# Nanobody mutations against a putative multidrug ABC transporter ATP-binding protein

Target, from the Terrabacteria group: MAIVEARDLTKSFGEVQALRGLSLTVDEGEILGVLGPNGAGKTTTINILTTLMRPDEGTVRVADVDVLADPAAVRPLIGLTGQFAALDANLTARENLVLFGRLFKLGKSAAAARADELLADFGLTEAADRRTATFSGGMRRRLDLAASMIGNPRVLFLDEPTTGLDPRSRTMLWEVVRRLRDEGITVFLTTQYLEEADQLADRIIVIDHGTASPKAPPPNSRS

Starting nanobody (both chains numbered sequentially): QVQLVESGGGSVQAGGSLRLSCAASGSISGVLIAGWFRQAPGKEREGVAALNDYYGLTYYADSVKGRFTVSLDNAKNTVYLQMNSLKPEDTALYYCAATLLLPGGGGPLRSSAYWGQGTQVTVSA

Here is the predicted structure of the unmutated complex.
């Protein structure tokens, strides 16, 4: 069953038509890869699906919530990366995750336990007590993803998650994302790189000039 | 350029109140996360209060819970810290920090972290 449904989304910024009637679905527990070049509408789509932007026309449902009618109801169900950037670079990874857990109204001991769980799941336990200012780009990306999981979202939205990472860091992040999917998390990811889509996605759609079309499933799918 | 500017600091007697402001200026689309931090002389900086506007969540350090309130005025892109029942131990340099959403139609999701310069709060016995 589709946990994300977008139908006929349009969005313009002045004369630029970022979305021209975009439709897509994401089934629960799958990784949907949205492949396309910069400017194709990928980030506009994520911003609409995650309530950061309203479309000009169209409808959106996420986890059975009408996003446009009740955006506040859908936000707790969504994991969104990039939120960690405001937290203090002089805090340790553990301290940052505890702070974010407290923002999600976890008690002190529950926030500490959740932070430890995420540090372990994201391969950050040995670095947990280092300040995040000392982290590599790959480590910061994993910590940011870990922070997005604090609230146990049903759908995780990743906007070009490995851009700028070295090959080893990229592979490590892909392994984490696959494990999240294997645990039942639904993932929507955008990428301009075919390899990333092929390696991560259970299903790929191609976005170009604000519209979408399906692409054949990855080669190792069961028939 | 995008900046965060604090104001509202000053001196007050114990039991008094102050309201700190942190205004975001420049070309931005909004405030996603904001926090207030403080540093007393000779001590490490500590988190005081934070909000996440996306999730509608707030956090307060135990030492200020019930006395301080963090809030956001979206129309002015300004974050506030209302400080009531002030104690001498609240004396510190107070900093704001925020994740600001940058304008960018059709491009990648854009946000960046910014820090203010700090505003002094002094509470006398």

All structures and outcomes here are computer predictions, and real binding may differ.

## Leu109Asn, Ser111Ile, Ala113Ser

What do three CDR3 mutations do together?

Result: The candidate outperforms the start in silico and becomes the working design. Asn109 trades leucine's contacts with target Leu80 and Asp159 for hydrogen bonds with Asn47 and the Leu52 backbone. Ile111 packs against target Gly82, where serine made a hydrogen bond, and Ser113 still touches Ala86. Binder Leu101 and Pro108 also gain packing, suggesting the loop settles differently, though no single mutation can be credited.

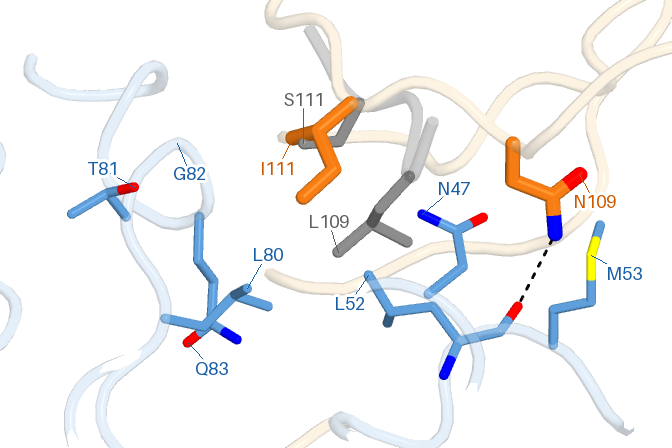
Leu109Asn and Ser111Ile near target Asn47, Leu52 and Gly82, with the old binder overlaid on the new pose (old side chains gray, new orange, target blue). In every panel, a dashed line is a polar contact in that particular model; a bond that most other predictions lack is treated as absent in the text.

## Tyr55Ser, Tyr59Ser, Gly107Pro

What if two CDR2 tyrosines shrink and CDR3 gains a proline?

Result: Binding is much less likely, by the model, and no reliable pose emerges. In the working design, Tyr55 rests against target Arg75, Pro76 and Phe104, and Tyr59 against Leu99, Arg102 and Leu103. Serines probably cover too little, but the rigid proline could also be responsible.

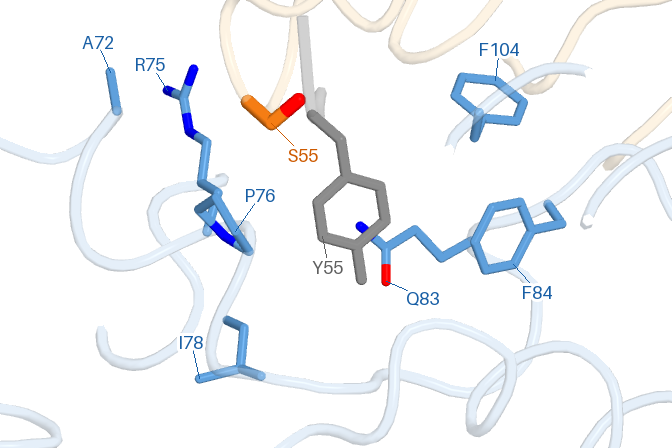
Tyr55Ser near target Arg75, Pro76 and Phe104.

## Tyr55Met, Gly104Leu

How do methionine in CDR2 and leucine in CDR3 fare?

Result: The modelled interaction gets stronger, and both are carried forward. Met55 keeps the packing with target Arg75, Pro76 and Phe104 without tyrosine's hydrogen bond to Ile78, so a flexible nonpolar chain seems sufficient. Binder Tyr54 gains a backbone hydrogen bond to Arg75. Binder position 104 makes no consistent contact before or after, leaving its share unclear.

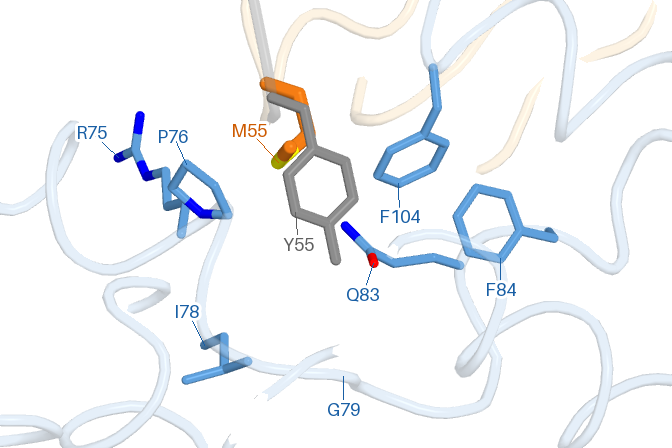
Tyr55Met beside target Arg75, Pro76 and Phe104.

## Leu32Glu, Tyr59Asn

What happens with a charge in CDR1 and an amide in CDR2?

Result: This is expected to be a far weaker binder, with no dependable placement. Binder Leu32 only grazes target Leu52 and Gln83, whereas Tyr59 covers Leu99, Arg102 and Leu103. Removing the ring is a plausible cause, though the charge may contribute.

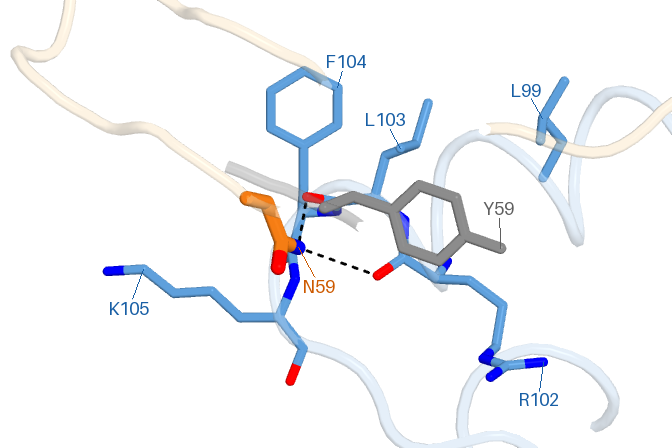
Tyr59Asn near target Leu99, Arg102 and Leu103.

## Gly106Tyr

How does an aromatic ring fare in CDR3's glycine run?

Result: It underperforms badly in silico. Glycine brushes target Phe13, while tyrosine finds no lasting partner. Binder Pro108 loses Phe13, Thr43 and Thr44, and new contacts elsewhere apparently fail to compensate. The loop's shape may depend on glycine here.

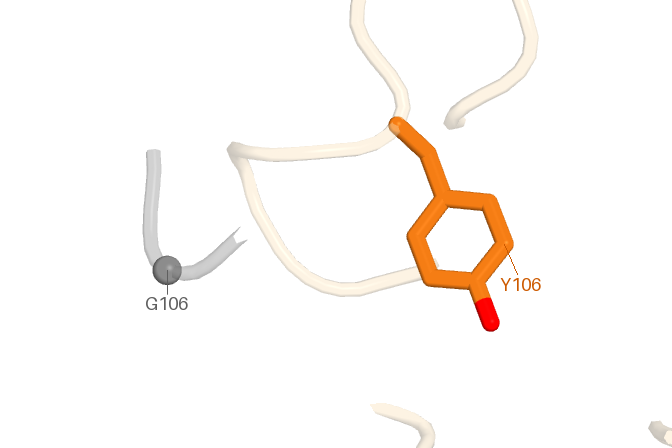
Gly106Tyr, with the old binder overlaid on the new pose and no target residue near enough to draw.

## Thr99Gly, Gly107Ser, Asn109Ser

What do small replacements along CDR3 do?

Result: The model rates binding far less likely and cannot place the nanobody with confidence. The mutations remove two hydrogen-bonding side chains, Thr99 at the target's Gln83 backbone and Asn109 at its Leu52 backbone, and also replace a flexible glycine. Their effects cannot be separated.

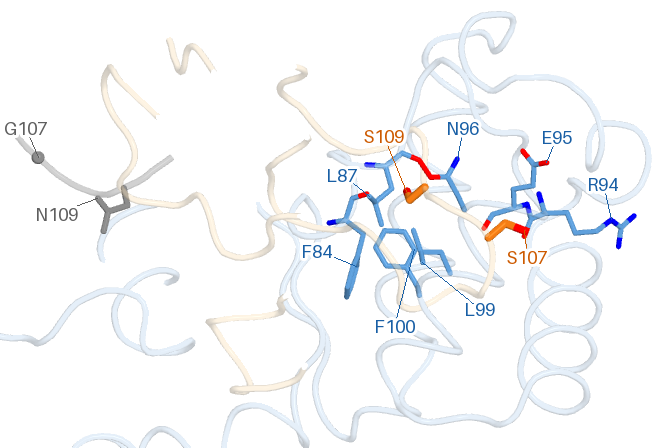
Asn109Ser and Gly107Ser, overlaid on the working design's pose, with target Phe84, Leu87 and Phe100.

## Leu51Phe, Gly107Phe, Pro108Ile

What about larger hydrophobic residues in CDR2 and CDR3?

Result: A much weaker binder is predicted, without a trustworthy pose. Binder Leu51 and Gly107 only skim the target, but Pro108 nestles against Phe13, Thr43 and Thr44. Added bulk or the loss of proline's constraint may disturb that fit.

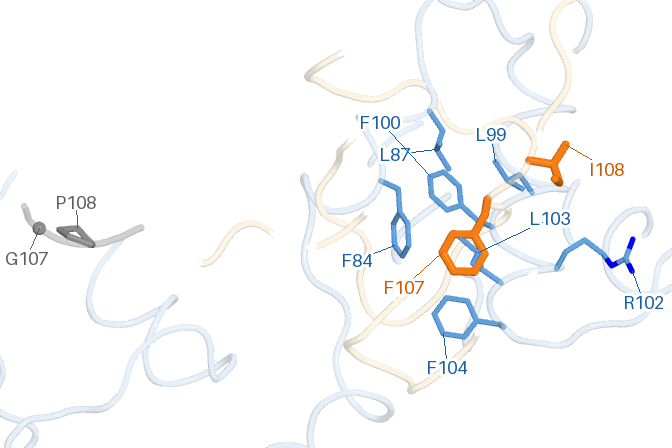
Pro108Ile and Gly107Phe, overlaid on the working design's pose, with target Phe84, Phe100 and Leu103.

## Tyr54Gln

How does glutamine compare with this CDR2 tyrosine?

Result: The modelled interaction weakens sharply, and the pose changes. Tyrosine hydrogen-bonds to target Thr50 and Arg75 and packs against Leu52, Arg75 and Gln83; glutamine touches only Met53. The broad ring with its polar tip appears to anchor the nanobody.

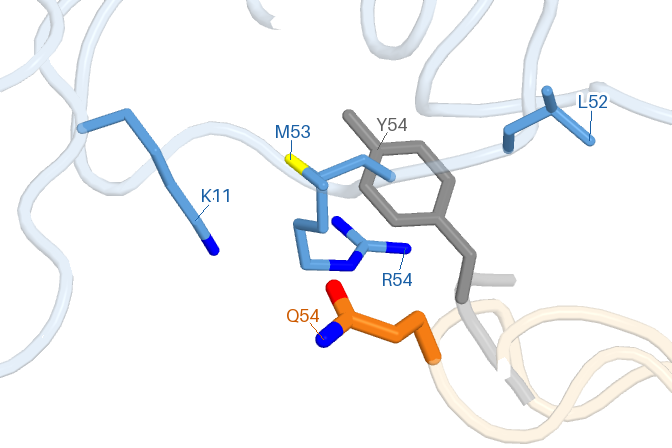
Tyr54Gln near target Leu52 and Met53, with the old binder overlaid on the new pose.

## Leu57His

What does a polar ring do at this CDR2 position?

Result: Binding is more likely, by the model, so His57 joins the working design. Leucine touches target Phe104 and Lys105; histidine touches Leu103 and Lys105. Binder Asn52 gains packing with Leu103, and Ile33 switches from Phe84 to Phe100. A flat, partly polar ring may suit this boundary between hydrophobic and charged residues.

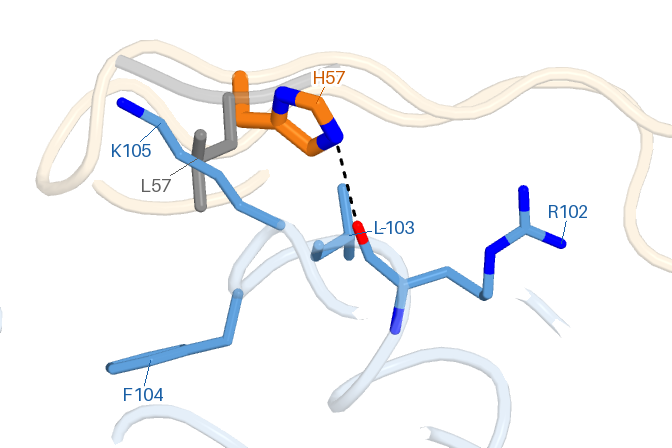
Leu57His beside target Leu103, Phe104 and Lys105.

## Leu101Ile

What does moving a side-chain branch do in CDR3?

Result: The candidate underperforms by a wide margin in silico. Leucine packs against target Leu52, which isoleucine scarcely reaches, and binder Ile111 loses Gly82. Branching nearer the backbone may spoil the fit, although these small contact changes hardly explain so large a drop.

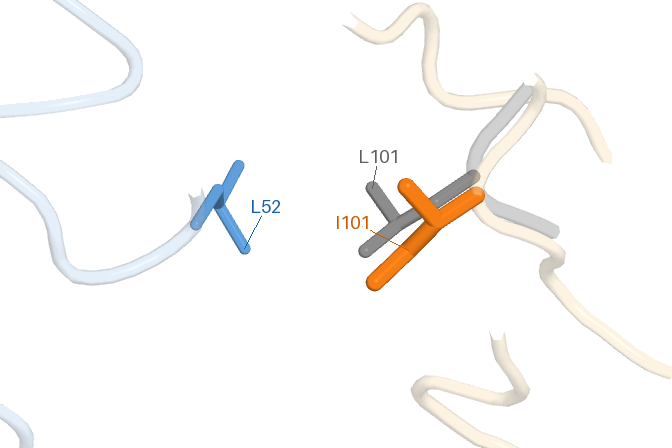
Leu101Ile and target Leu52.

## Thr99Pro, Gly107Ser

How do proline and serine fare together in CDR3?

Result: The modelled interaction gets much weaker, leaving the pose uncertain. Proline lacks the hydroxyl and backbone NH of Thr99, a residue that hydrogen-bonds to and packs against target Gln83. Serine may also restrict the loop at 107, so either could be responsible.

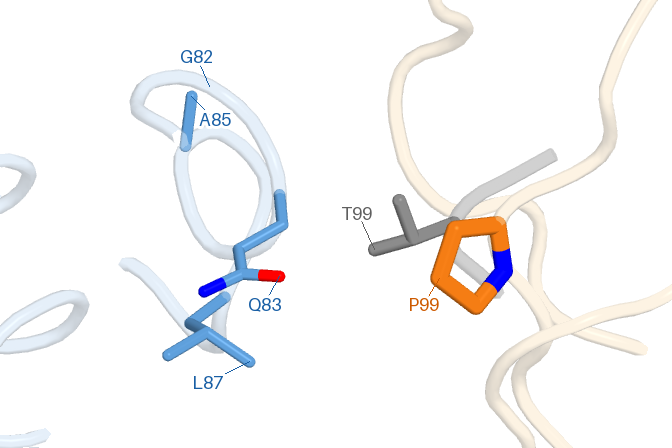
Thr99Pro near target Gly82, Gln83 and Ala85.

## Ile33Val, Tyr54Val, Tyr59Ala

What follows from trimming side chains in CDR1 and CDR2?

Result: A far weaker binder is expected, and no convincing complex is predicted. In the working design, Ile33 packs against target Gln83, Leu87 and Phe100, while the tyrosines cover the Leu52 and Leu103 patches. Shortening all three probably leaves gaps.

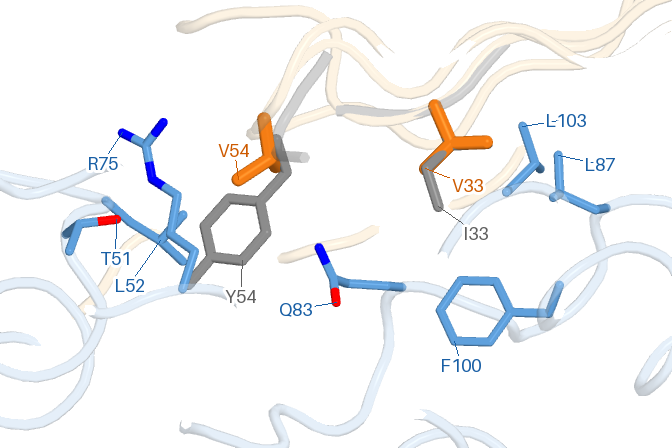
Tyr54Val and Ile33Val, overlaid on the working design's pose, near target Leu52, Gln83 and Phe100.

## Ala97Leu, Pro108Ser

What if CDR3 gains bulk at its base and loses a proline?

Result: By the model, binding becomes much less likely. Binder position 97 merely shifts a faint contact from target Leu87 to Ala86. Ser108 retains Thr43 and Thr44 but loses Phe13. Binder Asn109 loses its bond to Leu52, and framework Arg45 and Trp115 lose packing, suggesting wider loosening from either mutation.

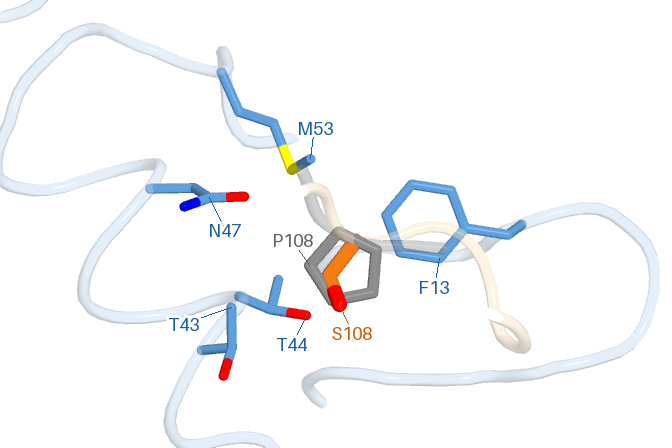
Pro108Ser near target Phe13, Thr43 and Thr44.

## Tyr54Arg

How does a long, positive side chain compare in CDR2?

Result: It underperforms the working design in silico. Arginine keeps most of tyrosine's contacts and adds a hydrogen bond to target Thr51, perhaps explaining a milder loss than with glutamine. However, it loses Gln83 and places its charge near target Arg75, which likely repels it.

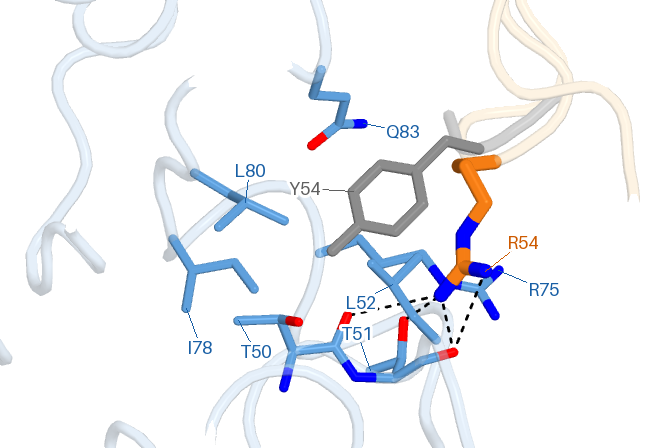
Tyr54Arg among target Thr50, Thr51, Leu52 and Arg75.

## Gly107Val

What does a branched side chain alone do at this CDR3 position?

Result: The modelled interaction is far weaker, with no reliable pose. Gly107 only brushes target Phe13 and Met53, so its value probably lies in its small size or backbone freedom. Every earlier candidate that mutated it also fared poorly, so their other mutations may not be to blame.

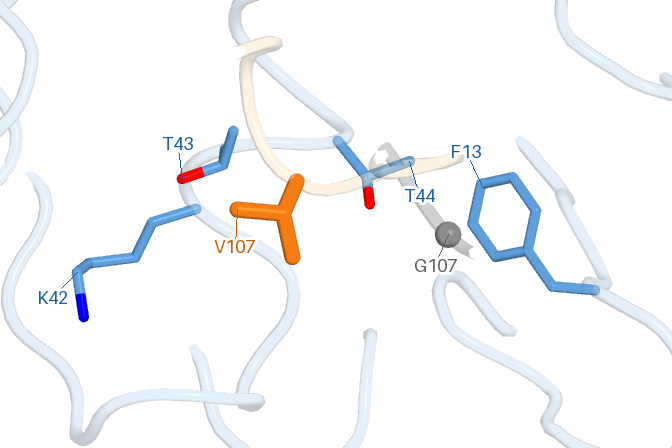
Gly107Val, overlaid on the working design's pose, near target Phe13, Thr43 and Thr44.

## Leu51Tyr, Tyr54Asp, Met55Trp

What do two aromatics and an acid do in CDR2?

Result: This candidate is expected to bind much more weakly, and its placement is unresolved. Binder Leu51 has little contact to lose. Aspartate could attract target Arg75 but cannot match tyrosine's surface, and tryptophan may crowd Met55's spot by Pro76 and Phe104. The cause is not isolated.

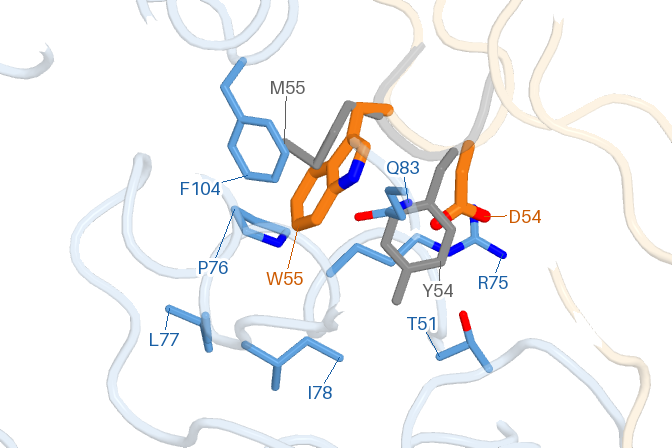
Met55Trp and Tyr54Asp, overlaid on the working design's pose, near target Arg75, Pro76 and Phe104.

## The final design and what the target favors

The best design carries Tyr55Met, Leu57His, Gly104Leu, Leu109Asn, Ser111Ile and Ala113Ser. It far outperforms the start in silico, with a confidently predicted interface.

Final sequence: QVQLVESGGGSVQAGGSLRLSCAASGSISGVLIAGWFRQAPGKEREGVAALNDYMGHTYYADSVKGRFTVSLDNAKNTVYLQMNSLKPEDTALYYCAATLLLPLGGGPNRISSYWGQGTQVTVSA

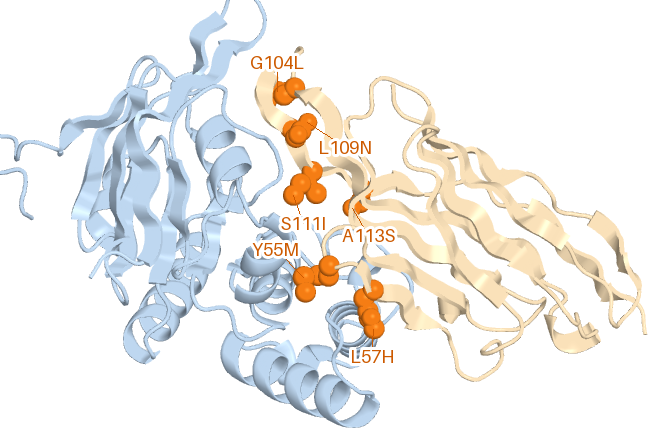
The final complex, with the target pale blue, the binder pale orange and mutated side chains as orange spheres.

In CDR2, the predictions favor tyrosine at 54, spanning target Thr50, Leu52 and Arg75; methionine at 55, against Pro76 and Phe104; and histidine at 57, between Leu103 and Lys105. Tyr59 covers target Leu99 through Leu103 and looks worth keeping, though it is never mutated alone. Binder Ile33, Phe37 and Trp115 add hydrophobic packing around target Leu87, Asp88 and Phe100, and binder Asp62 forms a salt bridge with Lys108.

In CDR3, they favor glycines at 106 and 107 and leucine at 101, against target Leu52. With less direct evidence, they support Thr99 and Asn109 for hydrogen bonds to the target's backbone, and Pro108 and Ile111 for nonpolar packing at Phe13 and Gly82, respectively. They disfavor shrinking the contacting tyrosines to small residues, placing positive charge beside target Arg75, and adding bulk at binder positions 106 and 107, even though those glycines make little contact.